# Substitutions in a minibinder against anthranilate synthase component II

Target, anthranilate synthase component II from Chloracidobacterium (possibly a single domain): MIVIVDNYDSFTFNLYQMLQMQTAEEVVVVRNDAVNLATLRDWRPTRIVLSPGPGRPDNPRDFGVCRDILLAATELAAPILGVCLGHQGIAVAYGGRAVQAPRIVHGKASEMVITADSPLFDGLPPRFAAMRYHSLVADEATLPDCLMVTARDAVEGIIMALQHRDWPVYGVQFHPESIGTPLGQRILANFLRC

Starting minibinder, 85 residues: RRRRRRRRLTPKNRFVLRGLAERIEEQVGSKNKDAVRKIMRILDRFLSGEGVVDLDELEEIIEIAEENGYYQFAESFQLFLQQVQ

Modelled complex:
């Protein structure tokens, strides 16, 4: 079972559709306030996806169970992908901050530059287009040592992907589930192999 | 021909369409009642009975969403259109 933890996002069902068409495993969608960590443990998910969403990753009302999942990552032993809000929440859960982006992005494709090896980007060109919908970013100045930057935008060098150095926890600021991210299906396929 | 533009909903596609309908009503229903009402009337027809999607009306939903600035929902319905064809 692959679990998408839904942070009340407009794109949650794009994530569902793109994952479900690439796997025989059941993909389920559960809202961040409709399940607790004990229930997730009992489900024994093979992978967990933390969806985009409105709000802030440091606000428990906005992020729900997602913080508990990240803090229990080794116990759950399932690869975790955080998208947009979920990506920001990875930085926050491990001791960093999310801050206002230099520029609010309302559905604009940007060029991504891969800056370190990651299973998520296996087989991708070193530069690729990805869609962005965000006002917050992971703060590089407070980024925890356990996290490694794996992609940046080409223009401002803003962190666009990160990964835990030891655990299968991955984040992308951009939207692999958007039509405006042509290689997004490949990124999600790579995650299913992590 | 108009009959070639209809598709029966699978259980998975019905789940997706219900999810989208619920999310639109939650996130934009109070902000633009006319646009949401138009979209919801069409979705309710698709989800009624055995579940049948009219591709022309689905394209109309996409157009309404784009015209009202609901770009993420428009993308979701565009992906759904690809899946149901």
């Amino acid at each position: 079972m692959i679990v998408i933890v839904d942070n009340y996002d407009s794109f949650t069902f794009n994530l569902y559709q793109m994952l479900q068409m690439q796997t025989a495993e059941e993909v389920v969608v559960v809202r961040n306030d409709a399940v607790n960590l004990a229930t997730l443990r009992d489900w024994r998910p093979t992978r967990i996806v933390l969806s985009p969403g409105p709000g802030r990753p440091d606000n428990p009302r906005d992020f729900g169970v997602c913080r508990d999942i990240l803090l229990a990552a080794t116990e759950l032993a399932a690869p975790i992908l955080g998208v947009c809000l979920g990506h920001q929440g990875i930085a926050v859960a491990y001791g960093g901050r999310a801050v206002q982006a230099p520029r609010i992005v309302h559905g604009k494709a940007s060029e991504m530059v891969i800056t370190a090896d990651s299973p998520l980007f296996d087989g991708l060109p070193p530069r690729f287009a990805a869609m962005r919908y965000h006002s917050l970013v992971a703060d590089e100045a407070t980024l925890p040592d356990c996290l490694m930057v794996t992609a940046r935008d080409a223009v401002e060098g803003i962190i666009m992907a990160l990964q835990h150095r030891d655990w299968p926890v991955y984040g992308v600021q951009f939207h692999p589930e958007s039509i405006g991210t042509p290689l997004g299906q490949r990124i999600l396929a790579n995650f299913l192999r992590c | 021909r108009r009959r070639r533009r209809r598709r029966r909903l699978t259980p998975k596609n019905r789940f997706v369409l219900r999810g989208l309908a619920e999310r639109i009503e939650e996130q934009v229903g109070s902000k633009n009642k006319d646009a949401v009402r138009k979209i919801m009337r069409i979705l309710d027809r698709f989800l009624s009975g055995e579940g049948v999607v009219d591709l022309d009306e689905l394209e109309e939903i996409i157009e309404i969403a784009e015209e009202n600035g609901y770009y993420q929902f428009a993308e979701s319905f565009q992906l759904f259109l690809q899946q149901v064809q």

The site centered on a helical stretch of the target running from Ser10 to Met21. It was flanked by strand residues Asp6, Val29, Arg31 and Tyr133, and by loops carrying Tyr8, Asp9, Ser178 and Ile179. Binder helix 1 lay across the Phe13 and Arg31 side, while helix 4 faced Phe11, Asn14 and Ile179.

All structures were generated by a model, and all binding effects were predicted from them rather than measured. Each trial made one substitution in the working design, the best binder up to that point.

## 1. F80N

F80N scored far below the starting design. Binder Phe80, in helix 4, had only grazed target Gln17, yet with Asn the complex could not be modelled reliably. So slight a contact did not explain the result; the ring may have supported the binder's own fold.

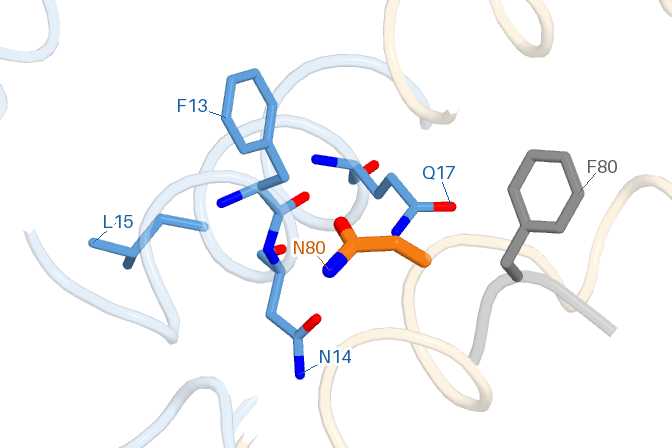
F80N laid onto the earlier pose, with the old side chain in gray, the new one in orange, and target Phe13, Asn14, Leu15 and Gln17 in blue. Only one of the repeated predictions is pictured each time, with dashes for its possible hydrogen bonds; the text follows the consensus of the predictions, so the two can differ.

## 2. Q83M

Predicted affinity was much higher with Q83M, which became the working design. Binder Gln83, late in helix 4, had merely brushed target Gln17 and Met21, whereas Met83 settled against Met21. A flexible, nonpolar side chain probably suited that methionine better than an amide did. Binder Ser76 also gained a hydrogen bond to the backbone of target Ser10, although some other contacts lapsed.

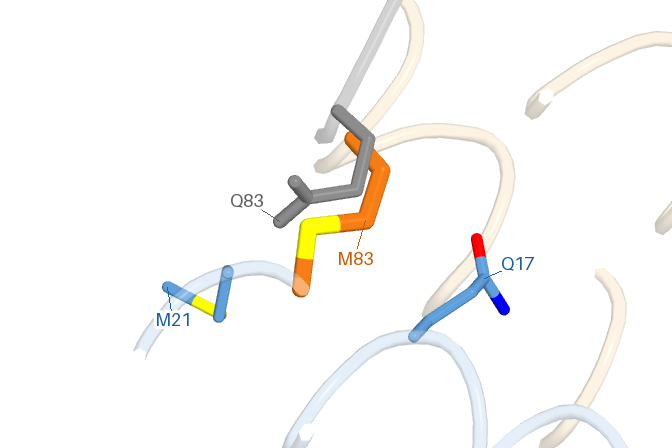
Q83M with target Gln17 and Met21.

## 3. Q78N

Q78N scored well below the working design. Binder Gln78 in helix 4 had lightly touched target Ile179, but Asn, one methylene shorter, held no consistent contact. Reach may have mattered, though the lost contact was small for so large a drop.

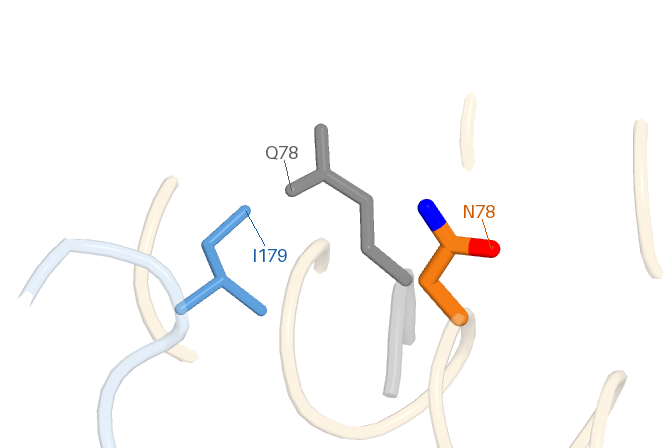
Q78N beside target Ile179.

## 4. Q72R

With Q72R, predicted affinity was lower. Like the glutamine, binder Arg72 in helix 4 lay against target Phe11 and Tyr133, and it added a salt bridge to Glu177. Helix 1 contacts changed as well, with binder Phe15 leaving target Val29 and binder Leu20 leaving target Phe13. Those losses may have outweighed the new charge pair.

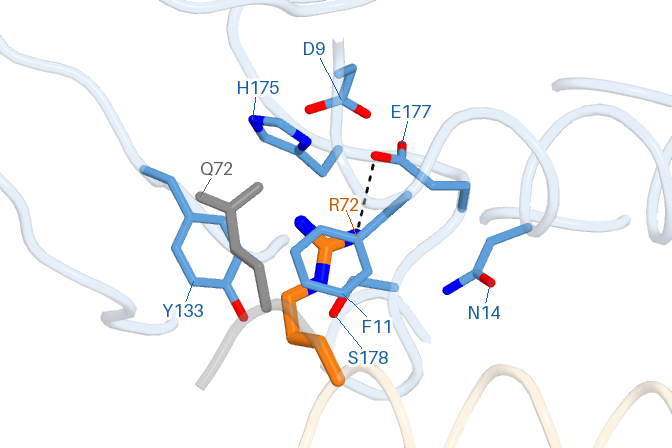
Q72R among target residues including Phe11, Tyr133 and Glu177.

## 5. E75A

The E75A variant scored far below the working design. Binder Glu75 in helix 4 had rested against target Phe11 and Ser178 and hydrogen-bonded to the serine. Alanine, which has no polar side-chain atoms, made only glancing contact with Ile179. Losing the carboxylate probably loosened the hold on this loop, even though binder Gln72 gained contacts there.

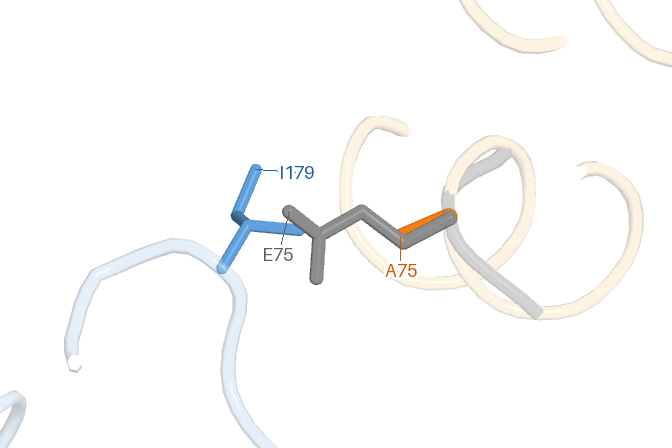
E75A near target Ile179, with the old binder laid onto the new pose.

## 6. R23H

R23H gave a much lower predicted affinity. Binder Arg23 in helix 1 had formed a salt bridge with target Asp6, contacted Tyr8 and Asp9, and hydrogen-bonded to the Asp9 backbone, despite lying near the positively charged Arg31. Histidine hydrogen-bonded to Asp6 and Arg31 and touched Tyr8 and Phe13, but gave up the salt bridge and Asp9. The small ring perhaps covered too little surface to compensate.

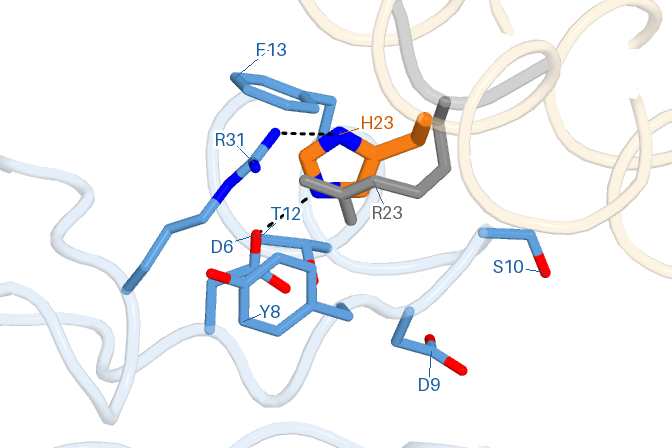
R23H with target residues including Asp6, Tyr8, Asp9, Phe13 and Arg31.

## 7. F73T

Predicted affinity fell sharply with F73T. The ring of binder Phe73 in helix 4 had leaned on target Ser10, while threonine only skimmed Phe11. Helix 1 also lost contacts with target Tyr8, Asp9 and Val29, while gaining others. The bulky ring may have helped position the two helices.

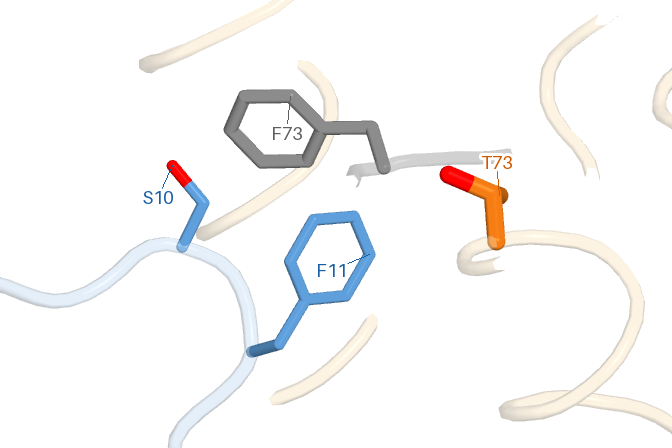
F73T next to target Ser10 and Phe11.

## 8. F15A

F15A scored far below the working design. Binder Phe15 in helix 1 had nestled among target Phe13, Tyr16 and Val29, and with alanine no dependable binding arrangement emerged. A methyl group could not cover this aromatic and aliphatic patch, which suggested that the ring served as an anchor.

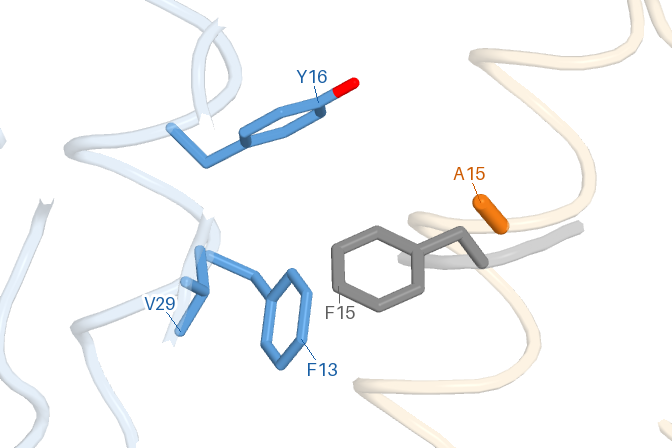
F15A with target Phe13, Tyr16 and Val29.

## 9. L79D

For L79D, predicted affinity was far lower. Binder Leu79 in helix 4 had fitted against target Asn14, Met18 and Ile179, whereas the aspartate variant could not be placed with confidence. Nonpolar contact was presumably lost, and burying a charge beside methionine and isoleucine may have added to the cost.

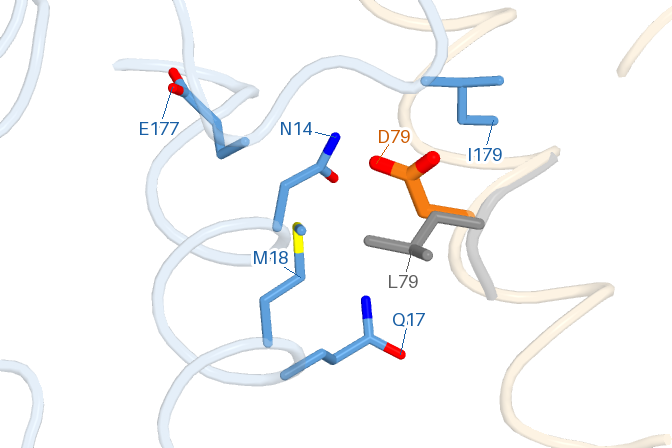
L79D laid onto the earlier pose, near target residues including Asn14, Met18 and Ile179.

## 10. E75D

E75D scored above the working design and was carried forward alongside Q83M. Binder Asp75 kept the glutamate's contacts with target Phe11 and Ser178, including the hydrogen bond to Ser178. It added contact with Ile179 and hydrogen bonds to Asn14 and the Ile179 backbone. The shorter side chain apparently placed the same charge better among these donors.

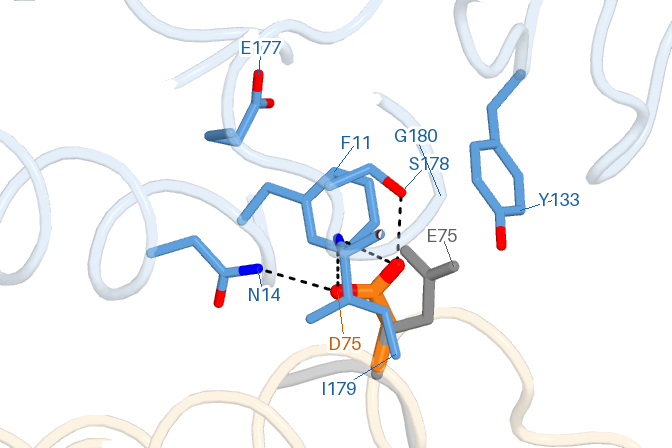
E75D among target residues including Phe11, Asn14, Ser178 and Ile179.

## 11. D75N

D75N lowered predicted affinity greatly. Binder Asn75 still touched target Ile179, but lost the aspartate's hydrogen bonds and its contacts with Phe11 and Ser178. The two side chains are nearly the same size, but an amide is neutral and replaces an accepting oxygen with a donor. Together with the alanine result, this pointed to a preference for a carboxylate.

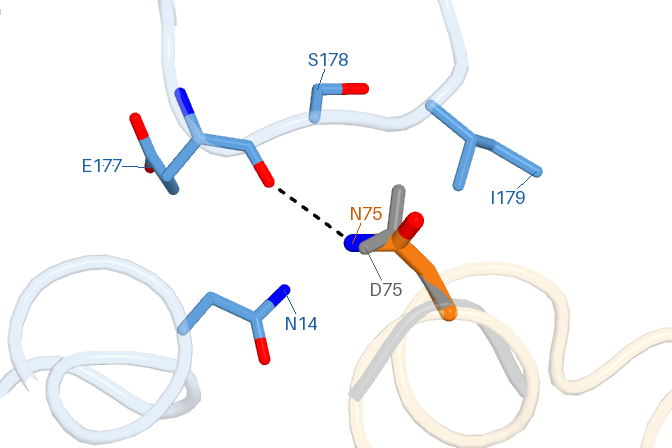
D75N with target Asn14, Glu177, Ser178 and Ile179, the old binder laid onto the new pose.

## 12. R23Y

Predicted affinity was higher with R23Y, which joined Q83M and E75D in the working design. Binder Tyr23 gave up the arginine's salt bridge to target Asp6 and its bond to the Asp9 backbone. Instead it hydrogen-bonded to Asp6 and Arg31 and lay against both, as well as Tyr8, Asp9 and Phe13. Binder Glu22 also formed a salt bridge with target Arg31, and binder Lys12 reached target Tyr16.

Histidine had bonded to the same partners and scored far below arginine, so those bonds and the removal of positive charge seemed insufficient alone. Tyrosine's broader coverage was the likelier advantage.

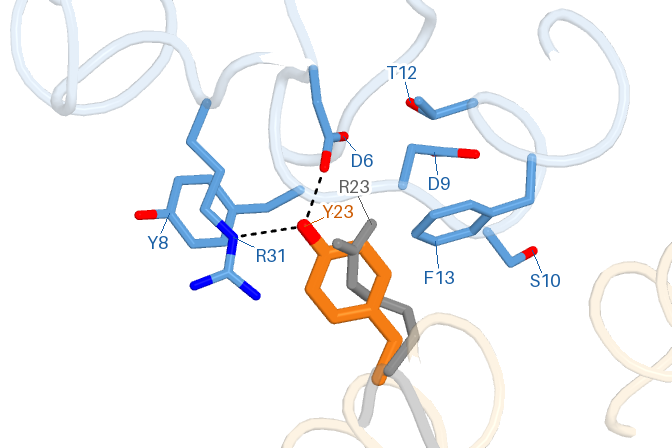
R23Y with target residues including Asp6, Tyr8, Asp9, Phe13 and Arg31.

## 13. Q27P

The Q27P variant scored well below the working design. Binder Gln27 in helix 1 had hydrogen-bonded to the backbone of target Tyr8, while proline made no lasting contact. Binder Tyr23 also lost its hold on target Asp6. Proline lacks a backbone NH and may have distorted the helix, spreading the effect to the preceding turn.

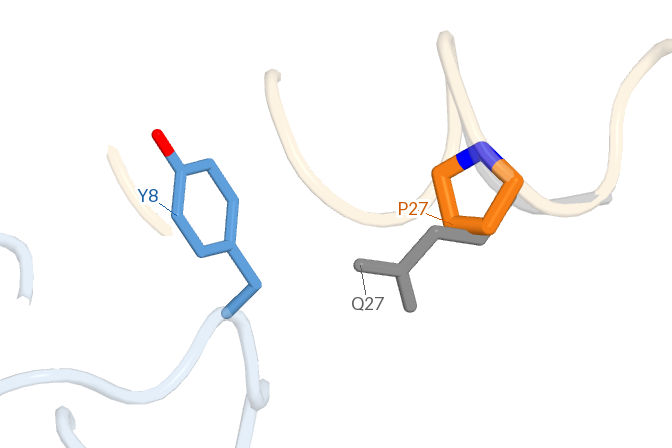
Q27P beside target Tyr8.

## 14. Q72P

Q72P resulted in a far lower predicted affinity. In the working design, binder Gln72 had by now acquired hydrogen bonds to target Asp9 and Ser10, besides resting on Phe11 and Tyr133. Proline touched Ser10 and Phe11 but lost the hydrogen bonds and Tyr133. Since arginine had also scored below glutamine, a neutral, polar side chain appeared to fit best.

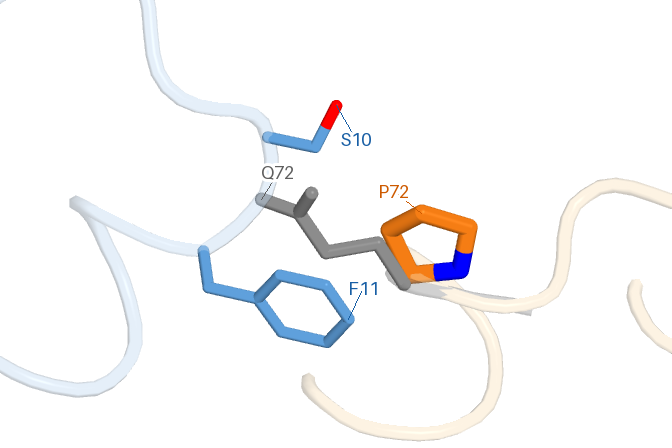
Q72P with target Ser10 and Phe11, the old binder laid onto the new pose.

## 15. S76Q

With S76Q, the binder scored far below the working design. The hydroxyl of binder Ser76 in helix 4 had hydrogen-bonded to target Ser10 and Asn14, but glutamine left the docking uncertain. Although it can also form hydrogen bonds, it was probably too long for this close approach between helices.

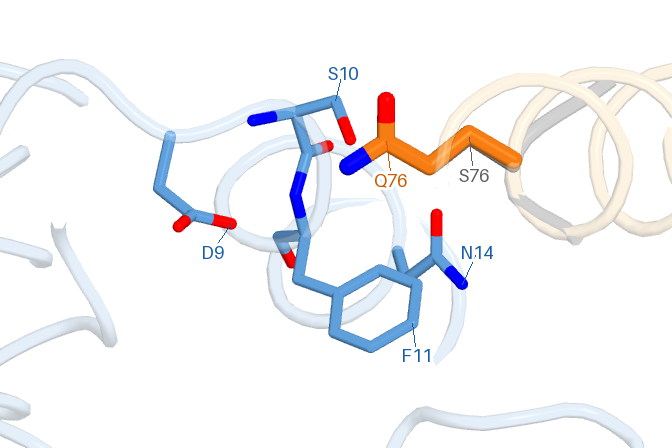
S76Q laid onto the earlier pose, with target Asp9, Ser10, Phe11 and Asn14.

## 16. L79S

Predicted affinity was much lower for L79S. Binder Leu79 had bridged target Asn14, Met18 and Ile179, and serine, like aspartate, yielded no trustworthy model of the complex. Because serine is neutral, charge could not explain both results. The common cause was more likely the loss of leucine's nonpolar bulk.

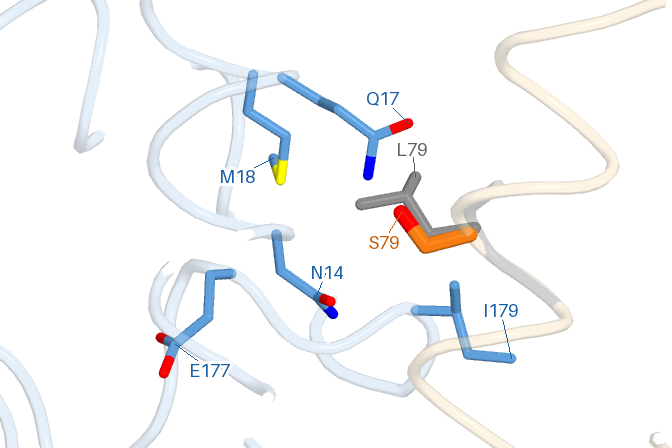
L79S laid onto the earlier pose, near target residues including Asn14, Met18 and Ile179.

## 17. L20Y

L20Y scored below the working design. Binder Tyr20 in helix 1 retained the leucine's contacts with target Ser10 and Phe13 and added hydrogen bonds to Asn14 and Gln17. However, binder Phe15 lost target Phe13, binder Lys12 lost target Tyr16, and the salt bridge to target Arg31 passed from binder Glu22 to Glu26. The larger ring may have nudged helix 1 out of place.

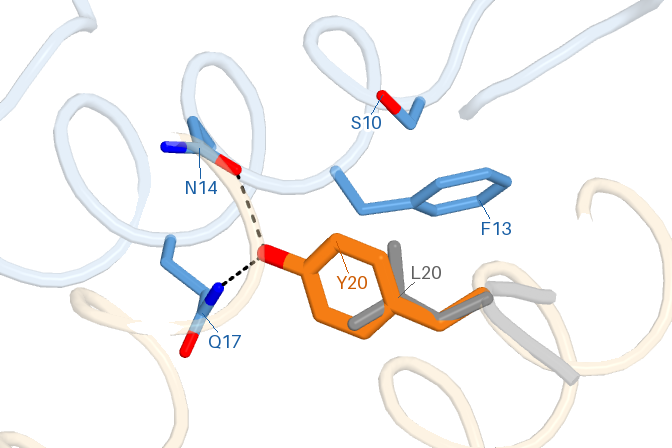
L20Y with target Ser10, Phe13, Asn14 and Gln17.

## The final design

The best design overall carried R23Y/E75D/Q83M. It scored far above the starting design, and its interface was predicted with confidence.

Final sequence: RRRRRRRRLTPKNRFVLRGLAEYIEEQVGSKNKDAVRKIMRILDRFLSGEGVVDLDELEEIIEIAEENGYYQFADSFQLFLQMVQ

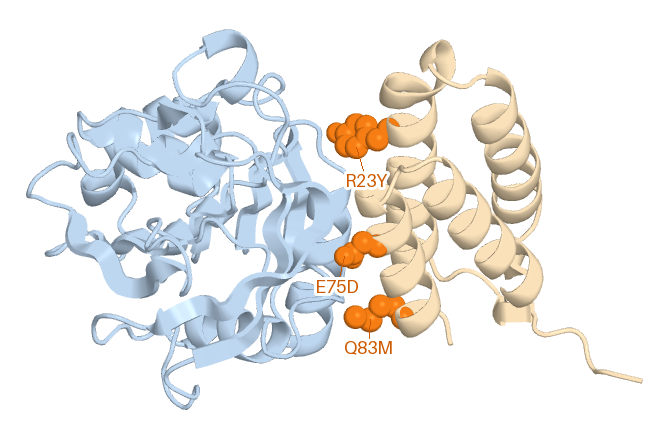
The final complex, with the target in pale blue, the binder in pale orange and the side chains changed by R23Y/E75D/Q83M as orange spheres.

## What the predictions favored

On helix 1, the predictions favored an aromatic anchor at binder position 15, against target Phe13, Tyr16 and Val29, and leucine over tyrosine at position 20. Position 23 did best with tyrosine, large enough to span target Tyr8, Asp9 and Phe13 while hydrogen-bonding to Asp6 and Arg31. Binder Gln27 secured the edge of this patch through the Tyr8 backbone.

On helix 4, they favored a short carboxylate at binder position 75, facing target Asn14 and the Ser178–Ile179 loop. Binder Ser76 and Gln72 supplied neutral hydrogen bonds around target Ser10. Nonpolar side chains suited the rest of the face, with binder Leu79 against target Met18 and Ile179, and binder Met83 against target Met21. Binder Phe73, Gln78 and Phe80 appeared worth keeping despite modest direct contact.

The changes to avoid, by these predictions, were shrinking the nonpolar anchors or making them polar, removing the charge at position 75, crowding position 76, and placing proline at 27 or 72. An added salt bridge or hydrogen bond did not raise predicted affinity when it came at the expense of helix 1's fit around target Phe13.